Engineer: The target is 40S ribosomal protein S12 from Lygus hesperus: MQNEQEDKQFTIDELRVVVRNSQLCNGLARGLHECVKTIDRSQGHLCILNAGLSEDNYKRVIKALCAKRNVPIVYVNSNMVLGEMVGLARLKPDGTPAKIVKCSCAVIREWGIESEARQAVSKGISASTEIFL

The starting design is a 92-residue minibinder: GPEVVKQRKKELFIRLFREFRRDNSDVYDIFYQILRDTTTTTTTRTTTTGTTHTTQTQAIQVLIGIFQAFAEEEMEAREAEEELRRLRRRSS

What does the site look like?

Analyst: The target's helices present Leu32, His33, Val36, Tyr58, Val61 and Leu65, alongside charged Lys37, Asp40, Lys68 and Arg69. Its strands and loops add residues including Arg30, Leu88, Arg90, Lys99, Val101 and Ser104. Every structure and binding effect here is a computed estimate, plausible but unmeasured.

Engineer: What does A77I do in the binder's third helix?

Analyst: Ala77 has no assignable contacts, because the starting design cannot be placed reliably. The mutation is expected to help. Ile77 rests against target Arg30 and Leu88, probably providing a hydrophobic anchor. This variant becomes the incumbent, the best design so far and the base for further mutations.

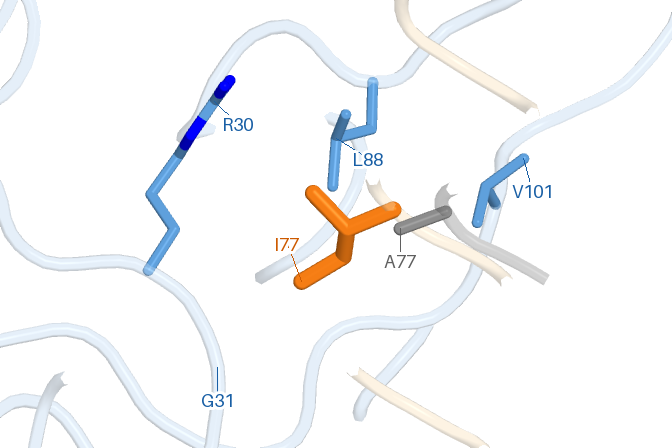
A77I, with the old side chain gray, the new one orange, and target Arg30, Gly31, Leu88 and Val101 blue. Throughout, dashed lines are the polar contacts of just the one model drawn; the description keeps to bonds found in a majority of the models.

Engineer: And R15S with A69L?

Analyst: Arg15 grazes target His33, and Ala69 grazes target Leu32 and Tyr58. The pair is predicted to be harmless, without displacing the incumbent. Ser15 has no lasting contact, while Leu69 packs against Leu32 and Tyr58. Binder Ile30 leaves target Val61, perhaps offsetting that packing.

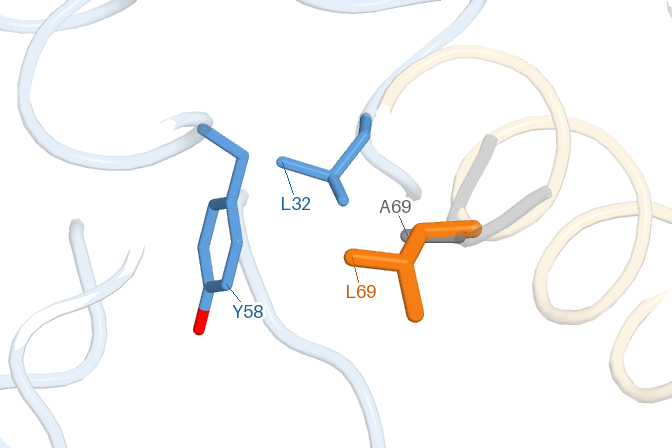
A69L beside target Leu32 and Tyr58.

Engineer: What about E73S?

Analyst: Glu73, in helix 3, nestles against target Gly31, Leu32, Cys103 and Ser104, hydrogen-bonding to the Leu32 and Ser104 backbones and the Ser104 side chain. The predicted loss is large. The binder no longer docks convincingly, presumably because serine cannot reach those partners.

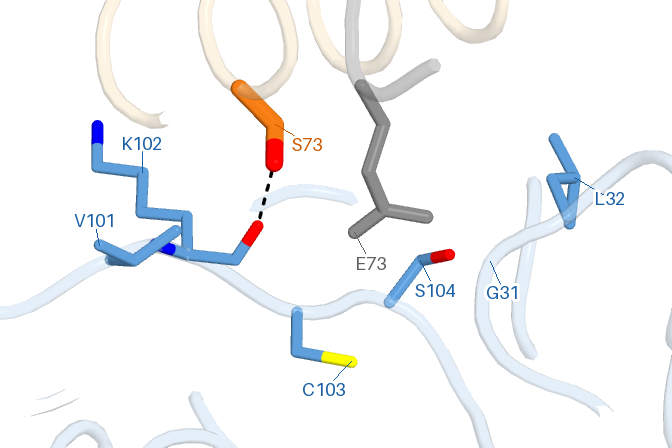
E73S among target Gly31, Leu32, Cys103 and Ser104.

Engineer: How do R15W and F70L fare together?

Analyst: Arg15 only brushes target His33, whereas Phe70, in helix 3, covers target Leu32, His33 and Val36. This variant is expected to hurt. Trp15 leans on His33, but Leu70 misses Val36. Thinner hydrophobic coverage may be responsible, though neither mutation is isolated.

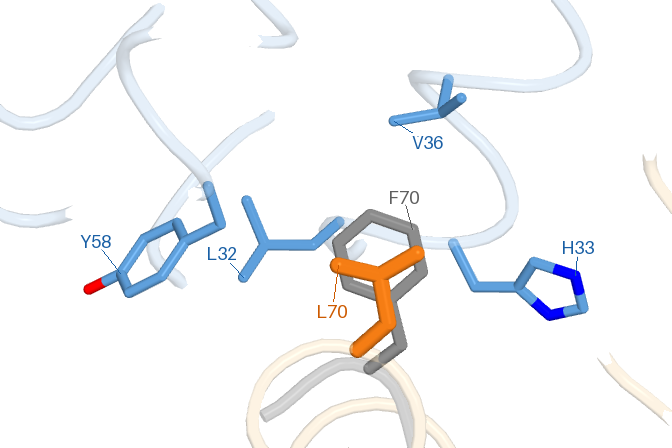
F70L with target Leu32, His33, Val36 and Tyr58.

Engineer: D26L plus L87N?

Analyst: Asp26, in helix 2, forms a salt bridge with target Arg69 but sits near the like-charged target Asp40. Leu87 has no stable contact. Predicted binding is about unchanged, so the incumbent stays. Leu26 meets target Leu65 and Lys68, and Asn87 stays free. New packing and reduced repulsion may balance the missing bridge.

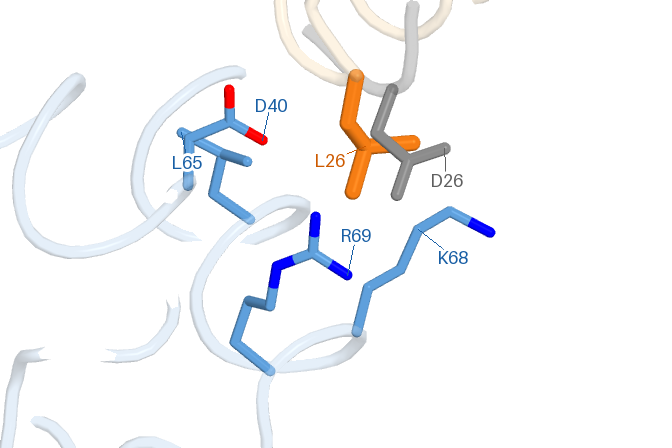
D26L near target Asp40, Leu65, Lys68 and Arg69.

Engineer: And next door, V27G?

Analyst: Val27 lies against target Val36, Asp40 and Leu65. Glycine is predicted to destabilize the complex. It merely skims Asp40, probably leaving a gap and loosening helix 2.

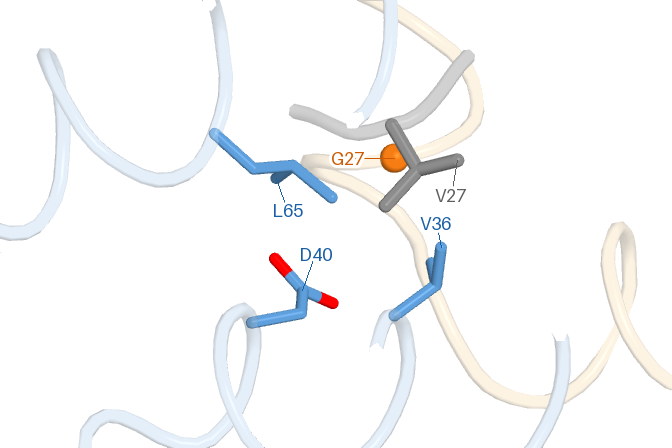
V27G facing target Val36, Asp40 and Leu65.

Engineer: What happens with T44A?

Analyst: Thr44 sits in a loop with no persistent target contact. The mutation is predicted to be neutral and is not kept. Ala44 is equally detached, which likely explains that.

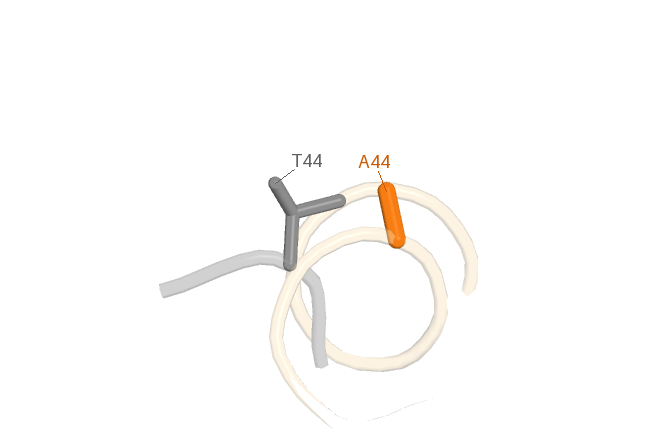
T44A, with the old binder overlaid on the new pose and no target residue near enough to draw.

Engineer: F20R, in the first helix?

Analyst: Phe20 presses on target His33, Val36 and Lys37. This is a predicted loss. Arg20 finds no steady partner, and the binder shifts. A positive charge probably suits neither the nonpolar Val36 nor the nearby Lys37.

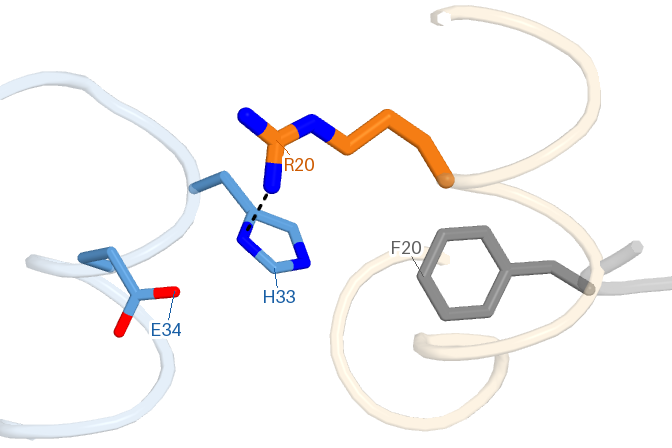
F20R with target His33 and Glu34, the old binder overlaid on the new pose.

Engineer: What does E73W do?

Analyst: It replaces the glutamate bonded to target Leu32 and Ser104, and is expected to hurt badly. No reliable pose remains. Tryptophan's bulk apparently cannot substitute for a carboxylate that accepts hydrogen bonds.

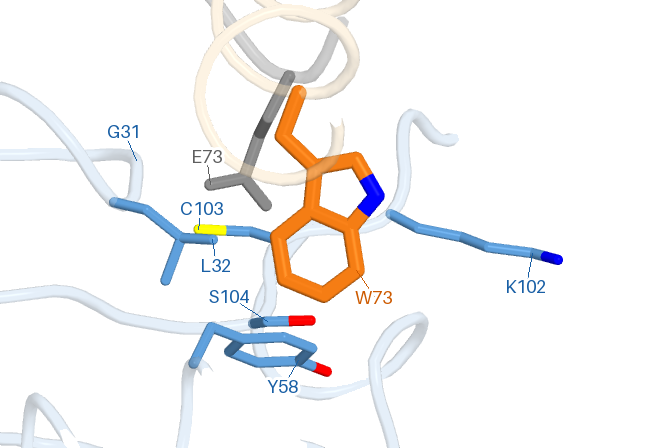
E73W amid target Gly31, Leu32, Tyr58 and Ser104.

Engineer: And A80F?

Analyst: Ala80, in helix 3, touches target Val101. Phenylalanine is predicted to stabilize the complex and joins the incumbent. Its ring reaches target Leu88, Ala89, Arg90 and Lys99 as well as Val101, likely filling space that alanine leaves open. Binder Glu83 also gains a salt bridge to Lys99.

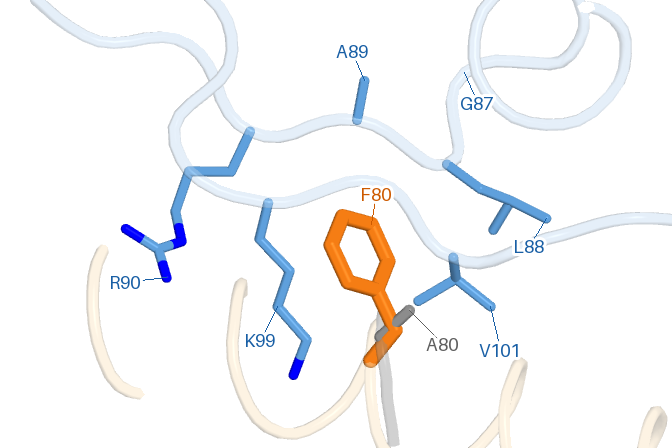
A80F with target Leu88, Ala89, Arg90, Lys99 and Val101.

Engineer: How about L16Q?

Analyst: Leu16, in helix 1, rests on target His33. The change is predicted to be harmful. Gln16 loses that contact, and binder Glu19 and Phe20 lose interactions with target Lys37, suggesting that a nonpolar side chain helps seat this helix.

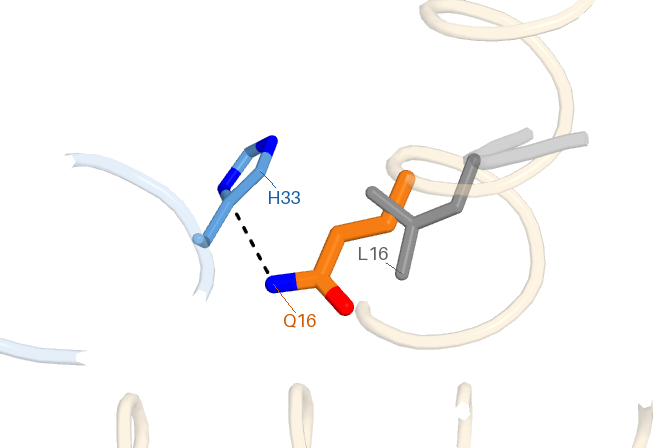
L16Q beside target His33.

Engineer: V27Y together with E83W?

Analyst: Val27 contacts target Val36, Asp40 and Leu65, while Glu83 pairs with target Arg90 and Lys99. A large loss is predicted, and the binder's placement becomes uncertain. Tyrosine may crowd its site and tryptophan cannot form salt bridges, but their effects cannot be separated.

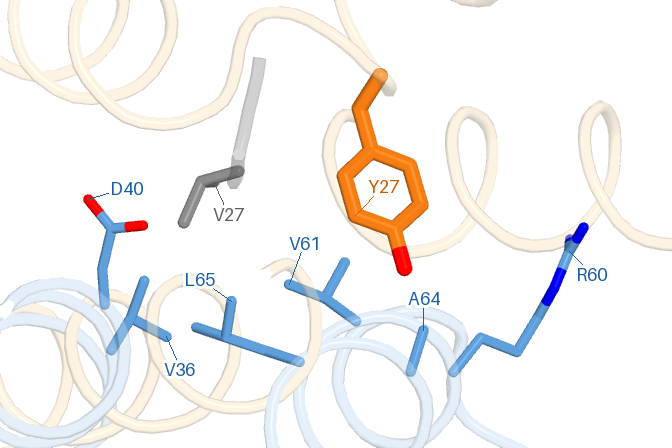
V27Y overlaid on the earlier design's pose, near target Val36, Asp40, Val61 and Leu65.

Engineer: What about I77L?

Analyst: Ile77 sits against target Arg30 and Leu88. The swap is expected to hurt. Leu77 keeps both partners, although binder Glu73 slips off target Cys103. Isoleucine's branching may fit better, but the contacts explain little.

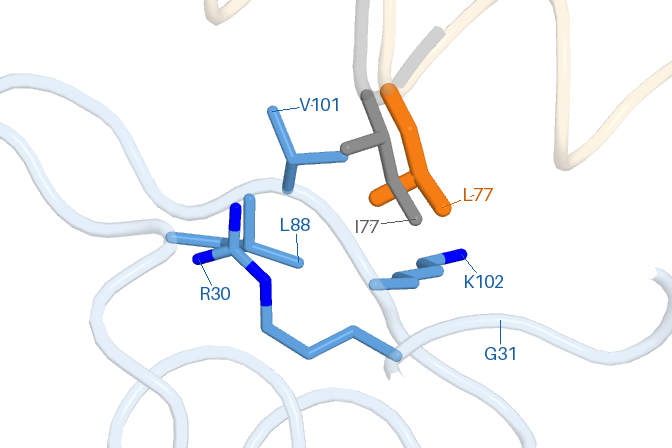
I77L near target Arg30, Gly31, Leu88 and Val101.

Engineer: And D37E?

Analyst: Asp37, in a loop, makes a salt bridge to target Arg60. No real change is predicted, and the incumbent stands. Glu37 makes the same bridge, so either length seems adequate.

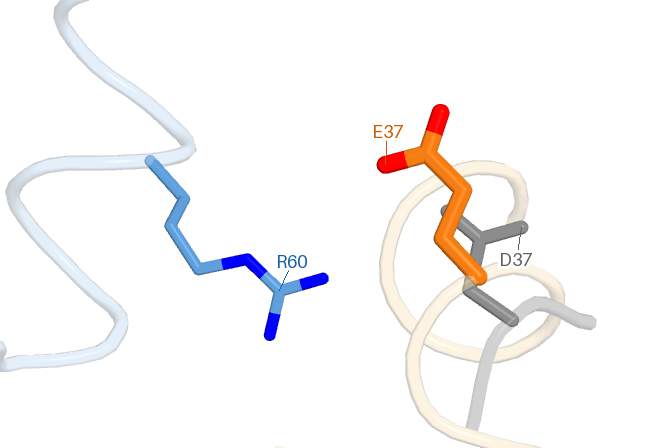
D37E with target Arg60.

Engineer: How does E19L with F70H come out?

Analyst: Glu19 hydrogen-bonds to target His33 and pairs with target Lys37. Phe70 covers target Leu32, His33 and Val36. The variant is predicted to destabilize the complex severely. Leu19 hardly reaches His33, and His70 lies against Leu32 and target Tyr58. Lost polar bonds and lost hydrophobic coverage could both contribute.

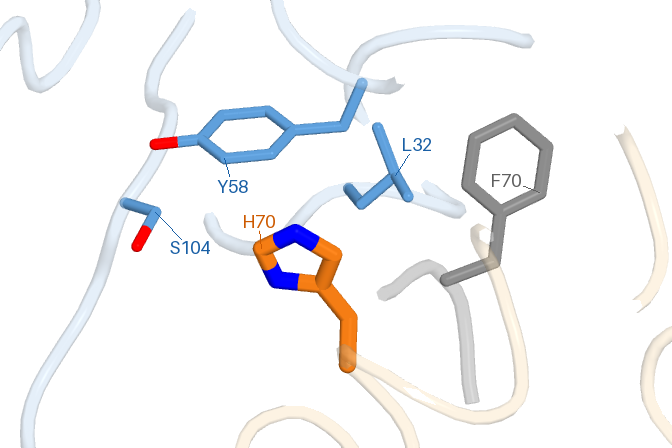
F70H with target Leu32, Tyr58 and Ser104, the old binder overlaid on the new pose.

Engineer: What of E73R?

Analyst: Glu73 holds the target backbone at Leu32 and Ser104. Arginine is predicted to be very harmful. It makes only glancing contact with them, probably because it offers hydrogen-bond donors where acceptors are needed.

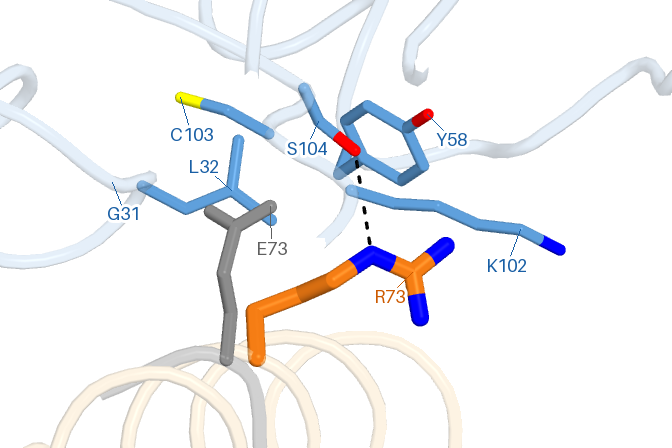
E73R among target Gly31, Leu32, Cys103 and Ser104.

Engineer: L16F and Q56R?

Analyst: Leu16 contacts target His33, and Gln56, in helix 3, has no regular partner. The pair is a predicted gain and is carried forward. Phe16 stays on His33, while Arg56 remains unengaged. Aromatic packing against histidine is a plausible cause, though Arg56 could contribute indirectly.

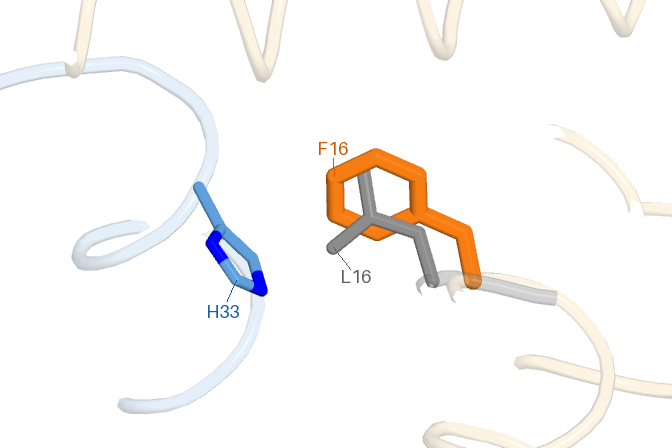
L16F next to target His33.

Engineer: What about T38E with F70Y?

Analyst: Thr38, in a loop, has no settled contact, and Phe70 lies on target Leu32, His33 and Val36. Together the mutations are expected to hurt. Glu38 gains a salt bridge to target Arg60 and Tyr70 keeps the same neighbours, while binder Glu73 leaves target Cys103. Burying the hydroxyl might be costly, but the contacts give no clear answer.

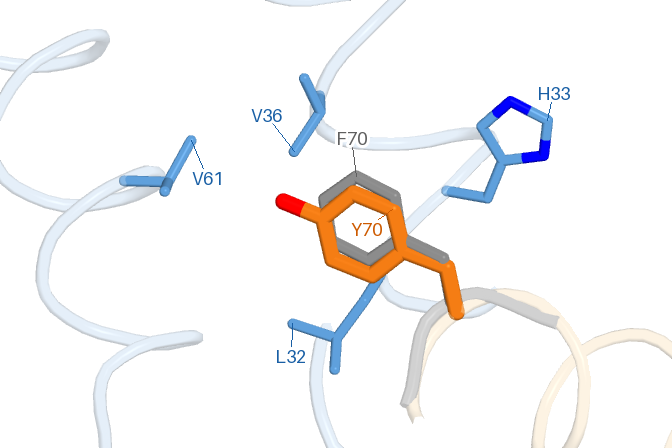
F70Y with target Leu32, His33, Val36 and Val61.

Engineer: And D26E with V27T?

Analyst: In the incumbent, Asp26 touches target Lys68 and bridges to target Arg69, while Val27 meets target Asp40 and Leu65. The combination is predicted to be helpful and is kept. Glu26 lies along Leu65 and Lys68, forming a salt bridge with the latter. Thr27 contacts target Val36 and hydrogen-bonds to Asp40. Glutamate's reach and threonine's hydroxyl on a valine-sized frame may both matter.

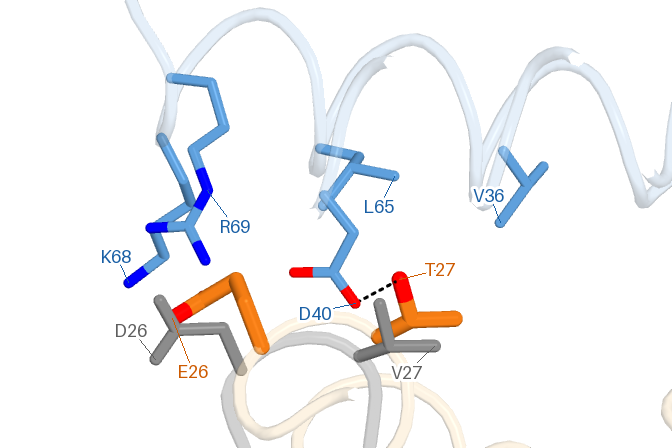
D26E and V27T with target Val36, Asp40, Leu65, Lys68 and Arg69.

Engineer: Which design is best overall?

Analyst: That variant, carrying L16F, D26E, V27T, Q56R, A77I and A80F. It has a confidently modelled interface and a large predicted gain over the start: GPEVVKQRKKELFIRFFREFRRDNSETYDIFYQILRDTTTTTTTRTTTTGTTHTTRTQAIQVLIGIFQAFAEEEMEIREFEEELRRLRRRSS

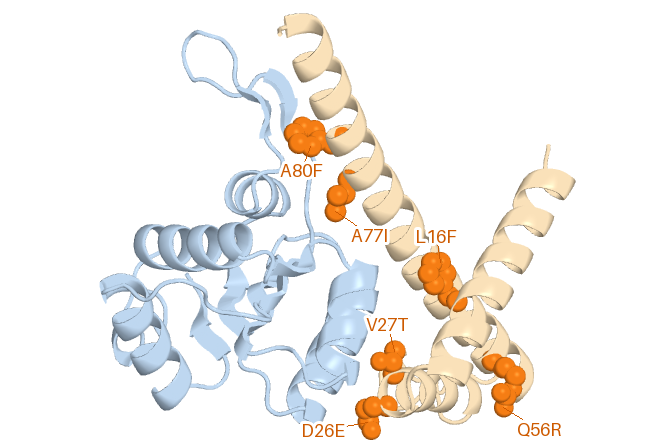
The final complex, with the target pale blue, the binder pale orange and the mutated side chains as orange spheres.

Engineer: So what does this target want from a binder?

Analyst: The predictions favor, above all, glutamate at binder position 73, bonded to target Leu32 and Ser104. Along the same helix, they favor Phe70 over target Leu32, His33 and Val36, Ile77 against target Arg30 and Leu88, and Phe80 spanning target Leu88 and Val101. In helix 1, they favor the nonpolar rings of Phe16 and Phe20 around target His33.

Binder position 27 appears to suit a small branched side chain, with threonine able to bond to target Asp40. Acidic residues at binder positions 26, 81 and 83 complement the target's lysines and arginines in the model.

The predictions argue against replacing Glu73, putting polar side chains at 16 or 20, glycine at 27, or leucine at 77. Replacing Phe70 or enlarging position 27 also looks unfavorable, though that evidence comes only from paired mutations.